Q: An aspartate sits where a loop turns into a helix on our target, Immunity protein 68 from Bacteroidales. How does the starting nanobody meet it?

The target sequence, possibly a single domain, is: MELYIKKWWGNYIGGCDDSLLLLDYFGNQEQYNLELSKILSDIHLNVLLKEDSVNGGDVYFCIDESYEPHFDMAIDVVIDLSAILLESIKNGEVNIEELDPNSEYSNFFSISTSKDDAMLLLSGLNKFINAPQEYELADFMDENELKELVDACKEMSSILTDCISQM

The starting nanobody is: QVQLQESGGGLVQAGGSLRLSCAASGYLFRFYAMGWYRQAPGKEREFVAAISRRGDTDYADSVKGRFTISRDNAKNTVYLQMNSLKPEDTAVYYCAARASSLRDYAYWGQGTQVTVSS

In silico complex, binder last:
């Protein structure tokens, strides 16, 4: 199945090392149906979103006692997870192989969410859209690259807002 | 998408120094954490050093204080400065590019031999 998000995914969205780590999280899930609240809790993003402390926050997950990977930037996860949620909403499921053809994972999953949880994630995306230069991520991008990322995030945010309003 | 090529290996006497380089290609090099691993004959590959996109570093205990990892994003290059070399440092050294976790590397170089004679 072709990605709904294919026009955005694989460049500035879904195109960094944190993106691969997020897919590692999903690839290690045993359940097909995943709750957004659990995803946010597992990666420790829920507290950062509620406290408005995404920039500079510590996000990580645990597979077992010997493997506790940390993401480099929480904002990478907010952006990538927003895209993955949109894919799940639009296509009904997400195929990891379509997100990364080189992945060792071949599983599919679907994301279920409450309106409140989806709005929480969307709020993190919108804060980035409104003040992208305040995020450490901007230090790694030139002006044109950052504009392309923000414009893509704006398109995703508009579509997500409509999806959430219909819940 | 990232291709890695190591250089700078060779033969050096104990107490000496070497600087390894890892040239990377790909548009998104600055978006990857980079690392060095090594493998001696008959042993498992082991972590040496890593550097995040932001420049935060981590080292194996066996090399702390002797080795320094650095990156130059303008040159798409990662370096490993190895000082006070010991015969135990003899290994093939691999450059790797990766997600923020240092255990699951997506891209590997072919390796460069470092041999430290007593």

A: Every structure and outcome here is computed, and none is backed by experiment. Numbering runs sequentially along each chain, without an antibody scheme. That aspartate is target Asp17, which meets binder Phe31, Tyr32 and Ala33 in CDR1. Binder Arg30, along with Arg53 and Arg54 in CDR2, forms salt bridges to the acidic surface around it, while CDR3 rests against target Tyr67.

Q: Does p.Ser100Thr, in CDR3, compromise binding relative to the starting design?

A: No, it is predicted to match it. Binder Ser100 only grazes target Leu21, and threonine only grazes target Tyr67, so the extra methyl group seems to find little to do. Binder Asp104 also comes near the like-charged target Glu104. Serine stays.

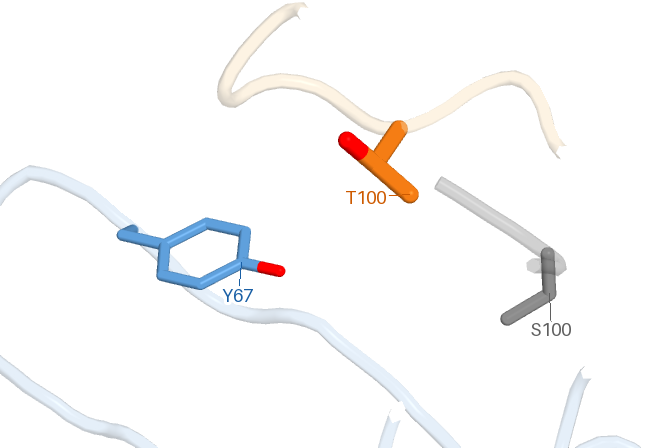
The p.Ser100Thr site is shown by target Tyr67, with the old binder overlaid on the new pose, the old side chain gray, the new one orange and target residues blue. In every panel, a dashed line is a polar contact in that particular model; only those that persist from model to model count as bonds in the text.

Q: Does the p.Arg98Pro variant enhance binding to the target?

A: Yes, it enhances predicted binding and is carried forward. At this CDR3 position, both residues merely brush target Asp17 and Leu20. The changes lie elsewhere: binder Tyr32 replaces Leu28 against target Gly15 and hydrogen-bonds to its backbone, and binder Ser100 bonds to the backbone of target Asn102. Proline restricts the backbone, so it may help by shaping the loop.

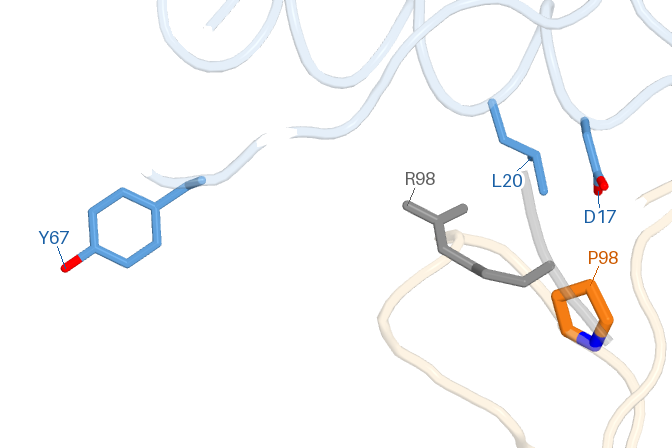
The p.Arg98Pro site is shown with target Asp17, Leu20 and Tyr67.

Q: Suppose p.Leu28Ile + p.Leu102Asn were present. Would this nanobody become a poorer binder?

A: No, a better one by prediction, and both substitutions are kept. Binder position 28, in CDR1, makes only glancing contact either way. In CDR3, Leu102 lies against target Asp17 and Leu21, whereas asparagine sits lightly by the target loop of Ser103, Glu104 and Tyr105. The pose shifts, and binder Ser100 loses its new hydrogen bond. A polar amide may suit that loop, but this step cannot divide the credit.

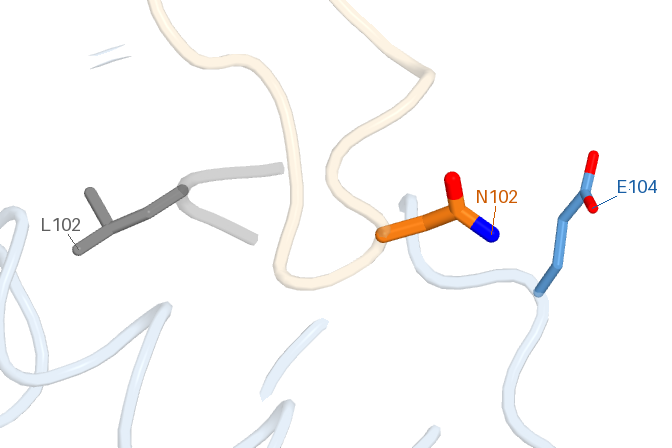
The p.Leu102Asn site is shown by target Glu104, with the old binder overlaid on the new pose.

Q: Does p.Ser100Asp compromise binding relative to the best design so far?

A: Yes, it is predicted to, so serine stays. Binder Ser100 now nestles against target Asn102, while aspartate hydrogen-bonds to target Tyr67 in a shifted pose. Binder Arg54 gains a salt bridge to target Asp58, but binder Asp104 presses against target Glu104. Extra negative charge is probably unwelcome on so acidic a surface.

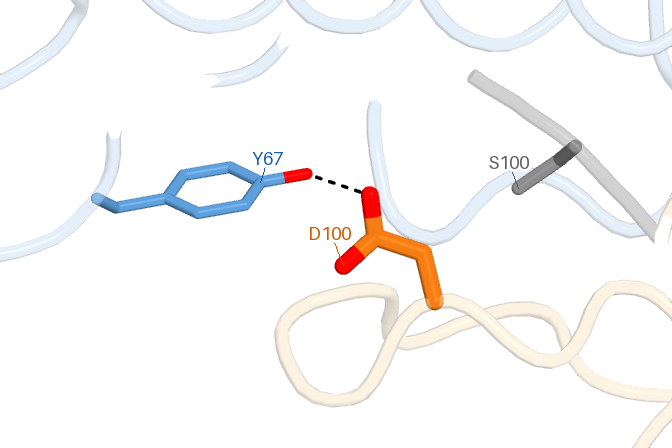
The p.Ser100Asp site is shown by target Tyr67, with the old binder overlaid on the new pose.

Q: Does the p.Tyr107Arg variant enhance binding?

A: No, it reduces predicted binding and is dropped. Binder Tyr107, in CDR3, hydrogen-bonds to target Asn102. Arginine hardly reaches that residue, and the pose moves. Positive charge apparently cannot replace the bond when it finds no acidic partner.

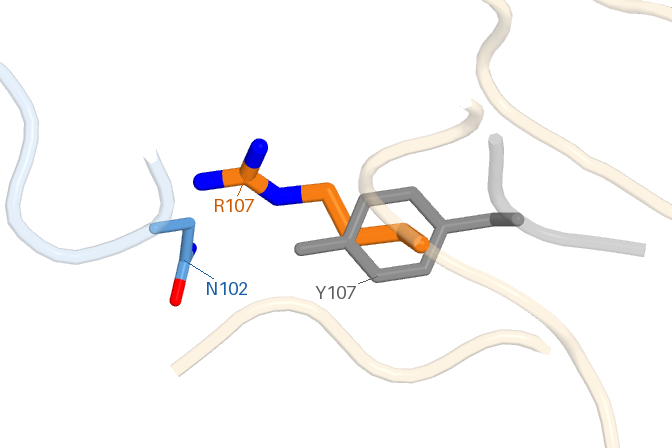
The p.Tyr107Arg site is shown with target Asn102.

Q: Suppose p.Tyr105Lys were present. Would the nanobody bind more poorly?

A: No, it is expected to bind better, and this becomes the best design so far. Binder Tyr105, also in CDR3, only skims target Asn102. Lysine lies along target Glu104 and forms a salt bridge with it. The likely difference from the previous step is that this charge has a partner and costs no established contact.

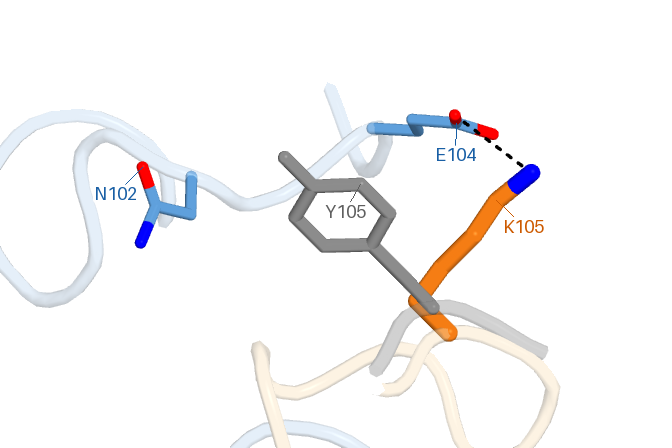
The p.Tyr105Lys site is shown with target Asn102 and Glu104.

Q: Does p.Asn102Leu + p.Arg103Thr compromise binding relative to the best design so far?

A: Yes, severely in the prediction, and neither is kept. In the best design so far, binder Asn102 hydrogen-bonds to the backbone of target Glu104 and fits against it and Tyr105, while binder Arg103 forms a salt bridge with target Asp24. With the pair, the pose shifts: leucine moves to target Leu21, Asp24, Ile63 and Tyr67, and threonine to target Glu104. Binder Arg53 also loses its bridge to target Asp72. The new packing seems a poor exchange for those polar links, though either substitution could be responsible.

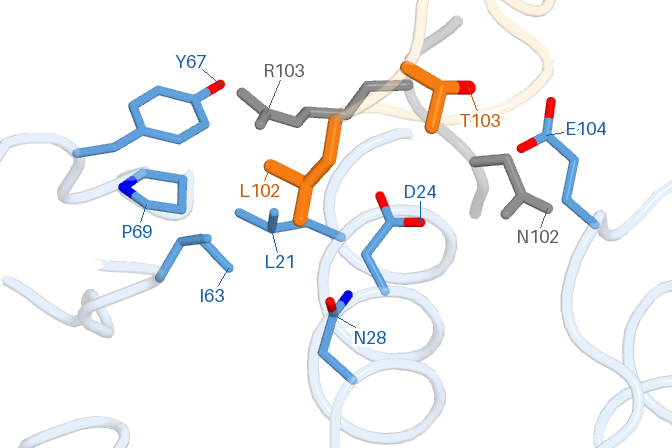
The p.Asn102Leu + p.Arg103Thr sites are shown with target residues including Leu21, Asp24, Tyr67 and Glu104, the old binder overlaid on the new pose.

Q: Does the p.Tyr32Leu variant enhance binding?

A: No, it sharply reduces predicted binding, so tyrosine stays. Binder Tyr32 spreads over target Gly15, Cys16, Asp17 and Leu20 and hydrogen-bonds to the Gly15 backbone. Leucine retains only Cys16 and Asp17. It lacks both the broad ring and the hydroxyl, and new CDR3 contacts with target Leu20 and Asn102 apparently cannot compensate.

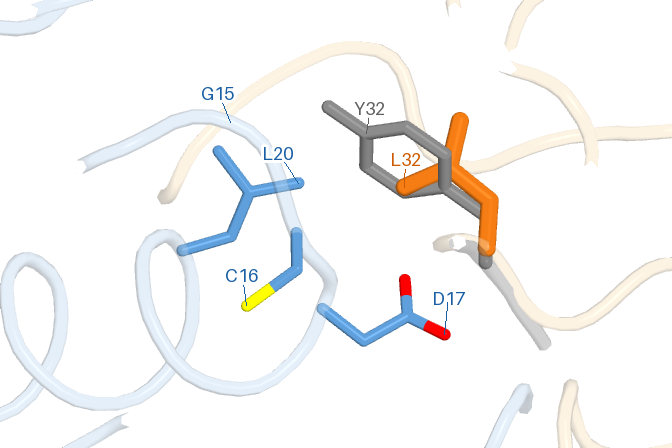
The p.Tyr32Leu site is shown with target Gly15, Cys16, Asp17 and Leu20.

Q: Suppose p.Asn102Leu were present alone. Would this be a poorer binder?

A: Yes, a far poorer one by prediction, and it is discarded. Leucine cannot make the side-chain hydrogen bond to the backbone of target Glu104 and ends up just brushing target Asp24 and Tyr67. The pose shifts, binder Ala99 and Ser100 leave target Asn102, and binder Ser101 leaves target Leu23. This isolates the binder's asparagine, which appears to hold its stretch of CDR3 in place.

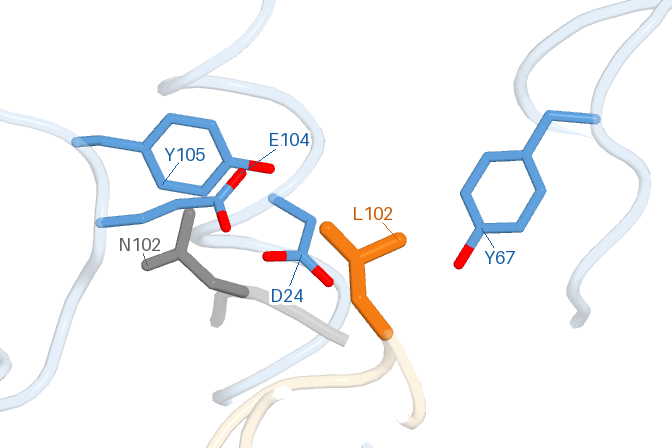
The p.Asn102Leu site is shown with target Asp24, Tyr67, Glu104 and Tyr105, the old binder overlaid on the new pose.

Q: Does p.Tyr32Met compromise binding relative to the best design so far?

A: Yes, it is predicted to, though less than leucine does. Methionine likewise keeps target Cys16 and Asp17 but gives up Gly15, Leu20 and the hydrogen bond. Hydrophobic bulk alone seems insufficient, and the contacts do not explain why methionine suffers less. Tyrosine is retained.

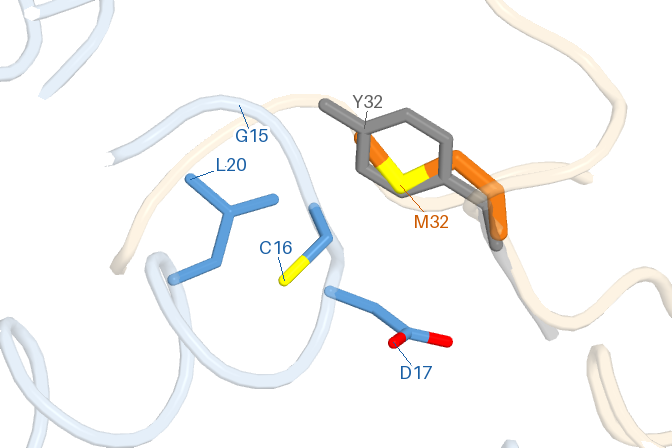
The p.Tyr32Met site is shown with target Gly15, Cys16, Asp17 and Leu20.

Q: Does the p.Ser100Gly + p.Asp104Glu variant enhance binding?

A: No, predicted binding falls steeply, and both are dropped. Glycine trades the serine's snug fit against target Asn102 for faint contacts, and neither acid at binder position 104 touches the target steadily. Binder Asn102 also loses its hold on target Glu104 and Tyr105. Glycine may loosen the loop, or the longer acid may disturb it, but the effects cannot be separated.

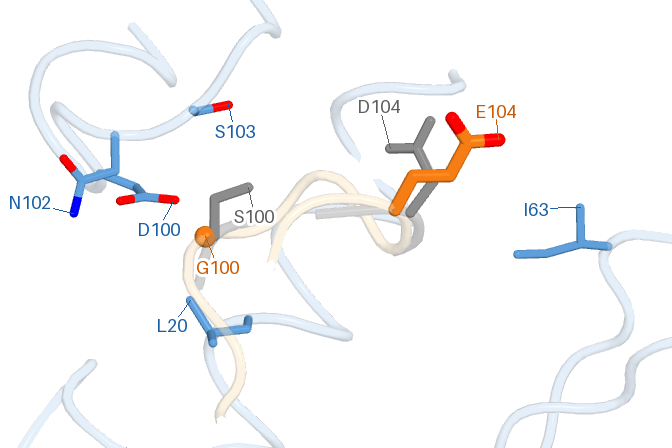
The p.Ser100Gly + p.Asp104Glu sites are shown with target Leu20, Ile63, Asp100, Asn102 and Ser103.

Q: Suppose p.Pro98Val were present. Would the nanobody become a poorer binder?

A: Yes, a poorer one in the model, so proline stays. Valine has the same slight contact with target Asp17 and Leu20, yet the pose shifts. Binder Arg53 gains a salt bridge to target Asp17, while binder Arg54 no longer lies against target Asp72 and Met73. Proline outdoing both arginine and valine with so little contact suggests that backbone shape matters here.

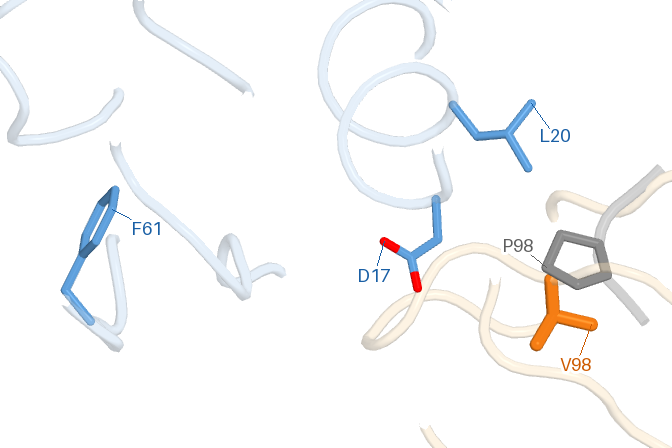
The p.Pro98Val site is shown with target Asp17, Leu20 and Phe61.

Q: Does p.Arg30Ile compromise binding relative to the best design so far?

A: Yes, the predicted loss is large, and arginine stays. Binder Arg30, in CDR1, hydrogen-bonds to the backbone of target Phe140 and forms a salt bridge with target Glu145. Isoleucine, short and nonpolar, can do neither and only grazes Phe140. Binder Tyr107 also loses its bond to target Asn102. The arginine probably anchors this edge of the interface.

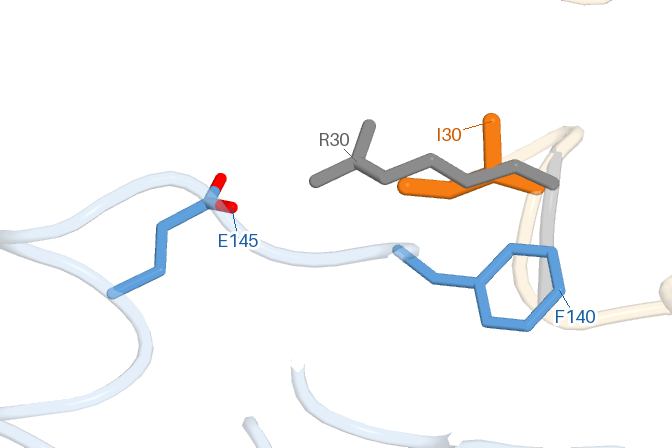
The p.Arg30Ile site is shown with target Phe140 and Glu145.

Q: Does the p.Asp104Leu variant enhance binding?

A: No, it reduces predicted binding and is not kept. Binder Asp104 has no steady partner, whereas leucine settles against target Ile63, Asp64 and Glu65. Meanwhile, binder Asn102 loses its hydrogen bond and packing with target Glu104. The new contact may pull CDR3 away from a more valuable one.

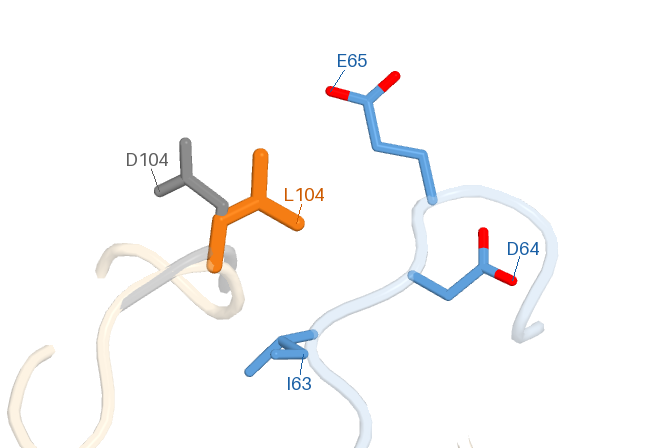
The p.Asp104Leu site is shown with target Ile63, Asp64 and Glu65.

Q: Suppose p.Arg54Trp were present. Would this be a poorer binder?

A: Yes, it is predicted to be much poorer, so arginine stays. Binder Arg54, in CDR2, lies against target Asp72 and Met73, bonds to the Asp72 backbone and forms a salt bridge with target Glu136. Tryptophan keeps the packing and adds target Phe140, but loses those polar links. Binder Arg53 also loses its bridge to target Asp72, and binder Arg30 its bond to target Phe140. Aromatic surface seems no substitute for charge here.

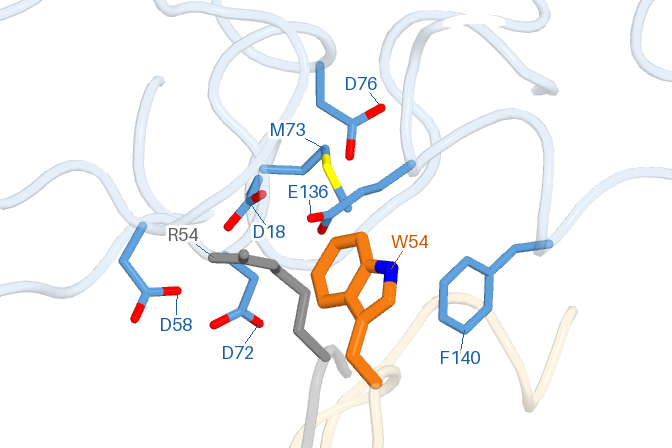
The p.Arg54Trp site is shown with target residues including Asp72, Met73, Glu136 and Phe140.

Q: Which design comes out best overall?

A: The one carrying p.Leu28Ile + p.Arg98Pro + p.Leu102Asn + p.Tyr105Lys. It is predicted to bind far better than the start, and its modelled interface is a confident one.

Its sequence is: QVQLQESGGGLVQAGGSLRLSCAASGYIFRFYAMGWYRQAPGKEREFVAAISRRGDTDYADSVKGRFTISRDNAKNTVYLQMNSLKPEDTAVYYCAAPASSNRDKAYWGQGTQVTVSS

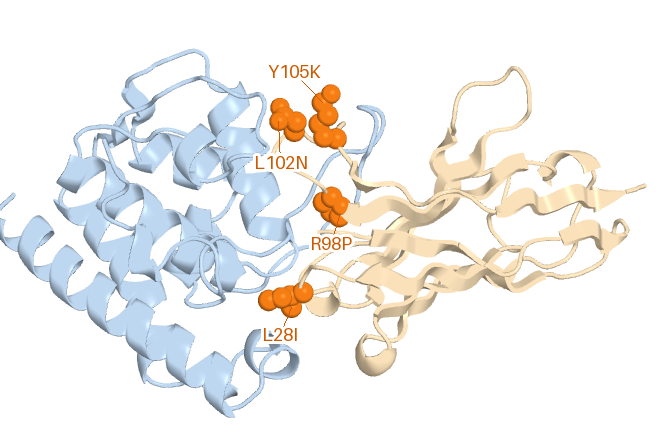
The whole final complex is shown with the target pale blue, the binder pale orange and the side chains that differ from the start as orange spheres.

Q: What does this target want from a binder?

A: The predictions favor positive charges placed beside specific acids: binder Arg30 at target Glu145, Arg54 at target Glu136 and Lys105 at target Glu104. Binder Arg53 bridges to target Asp18, Asp72 and Asp76, and Arg103 to target Asp24, though neither is tested alone. Around target Asp17, binder Phe31 supplies packing and a backbone hydrogen bond, and position 32 does best with tyrosine's ring and hydroxyl.

In CDR3, the predictions favor proline at 98, a small hydroxyl side chain at 100, and Asn102 and Tyr107 to hydrogen-bond with the target loop running from Asn102 to Tyr105. They disfavor an acid at binder position 100, a positive charge that replaces a hydrogen bond without finding a partner, and hydrophobic substitutions that gain packing at the expense of these polar anchors.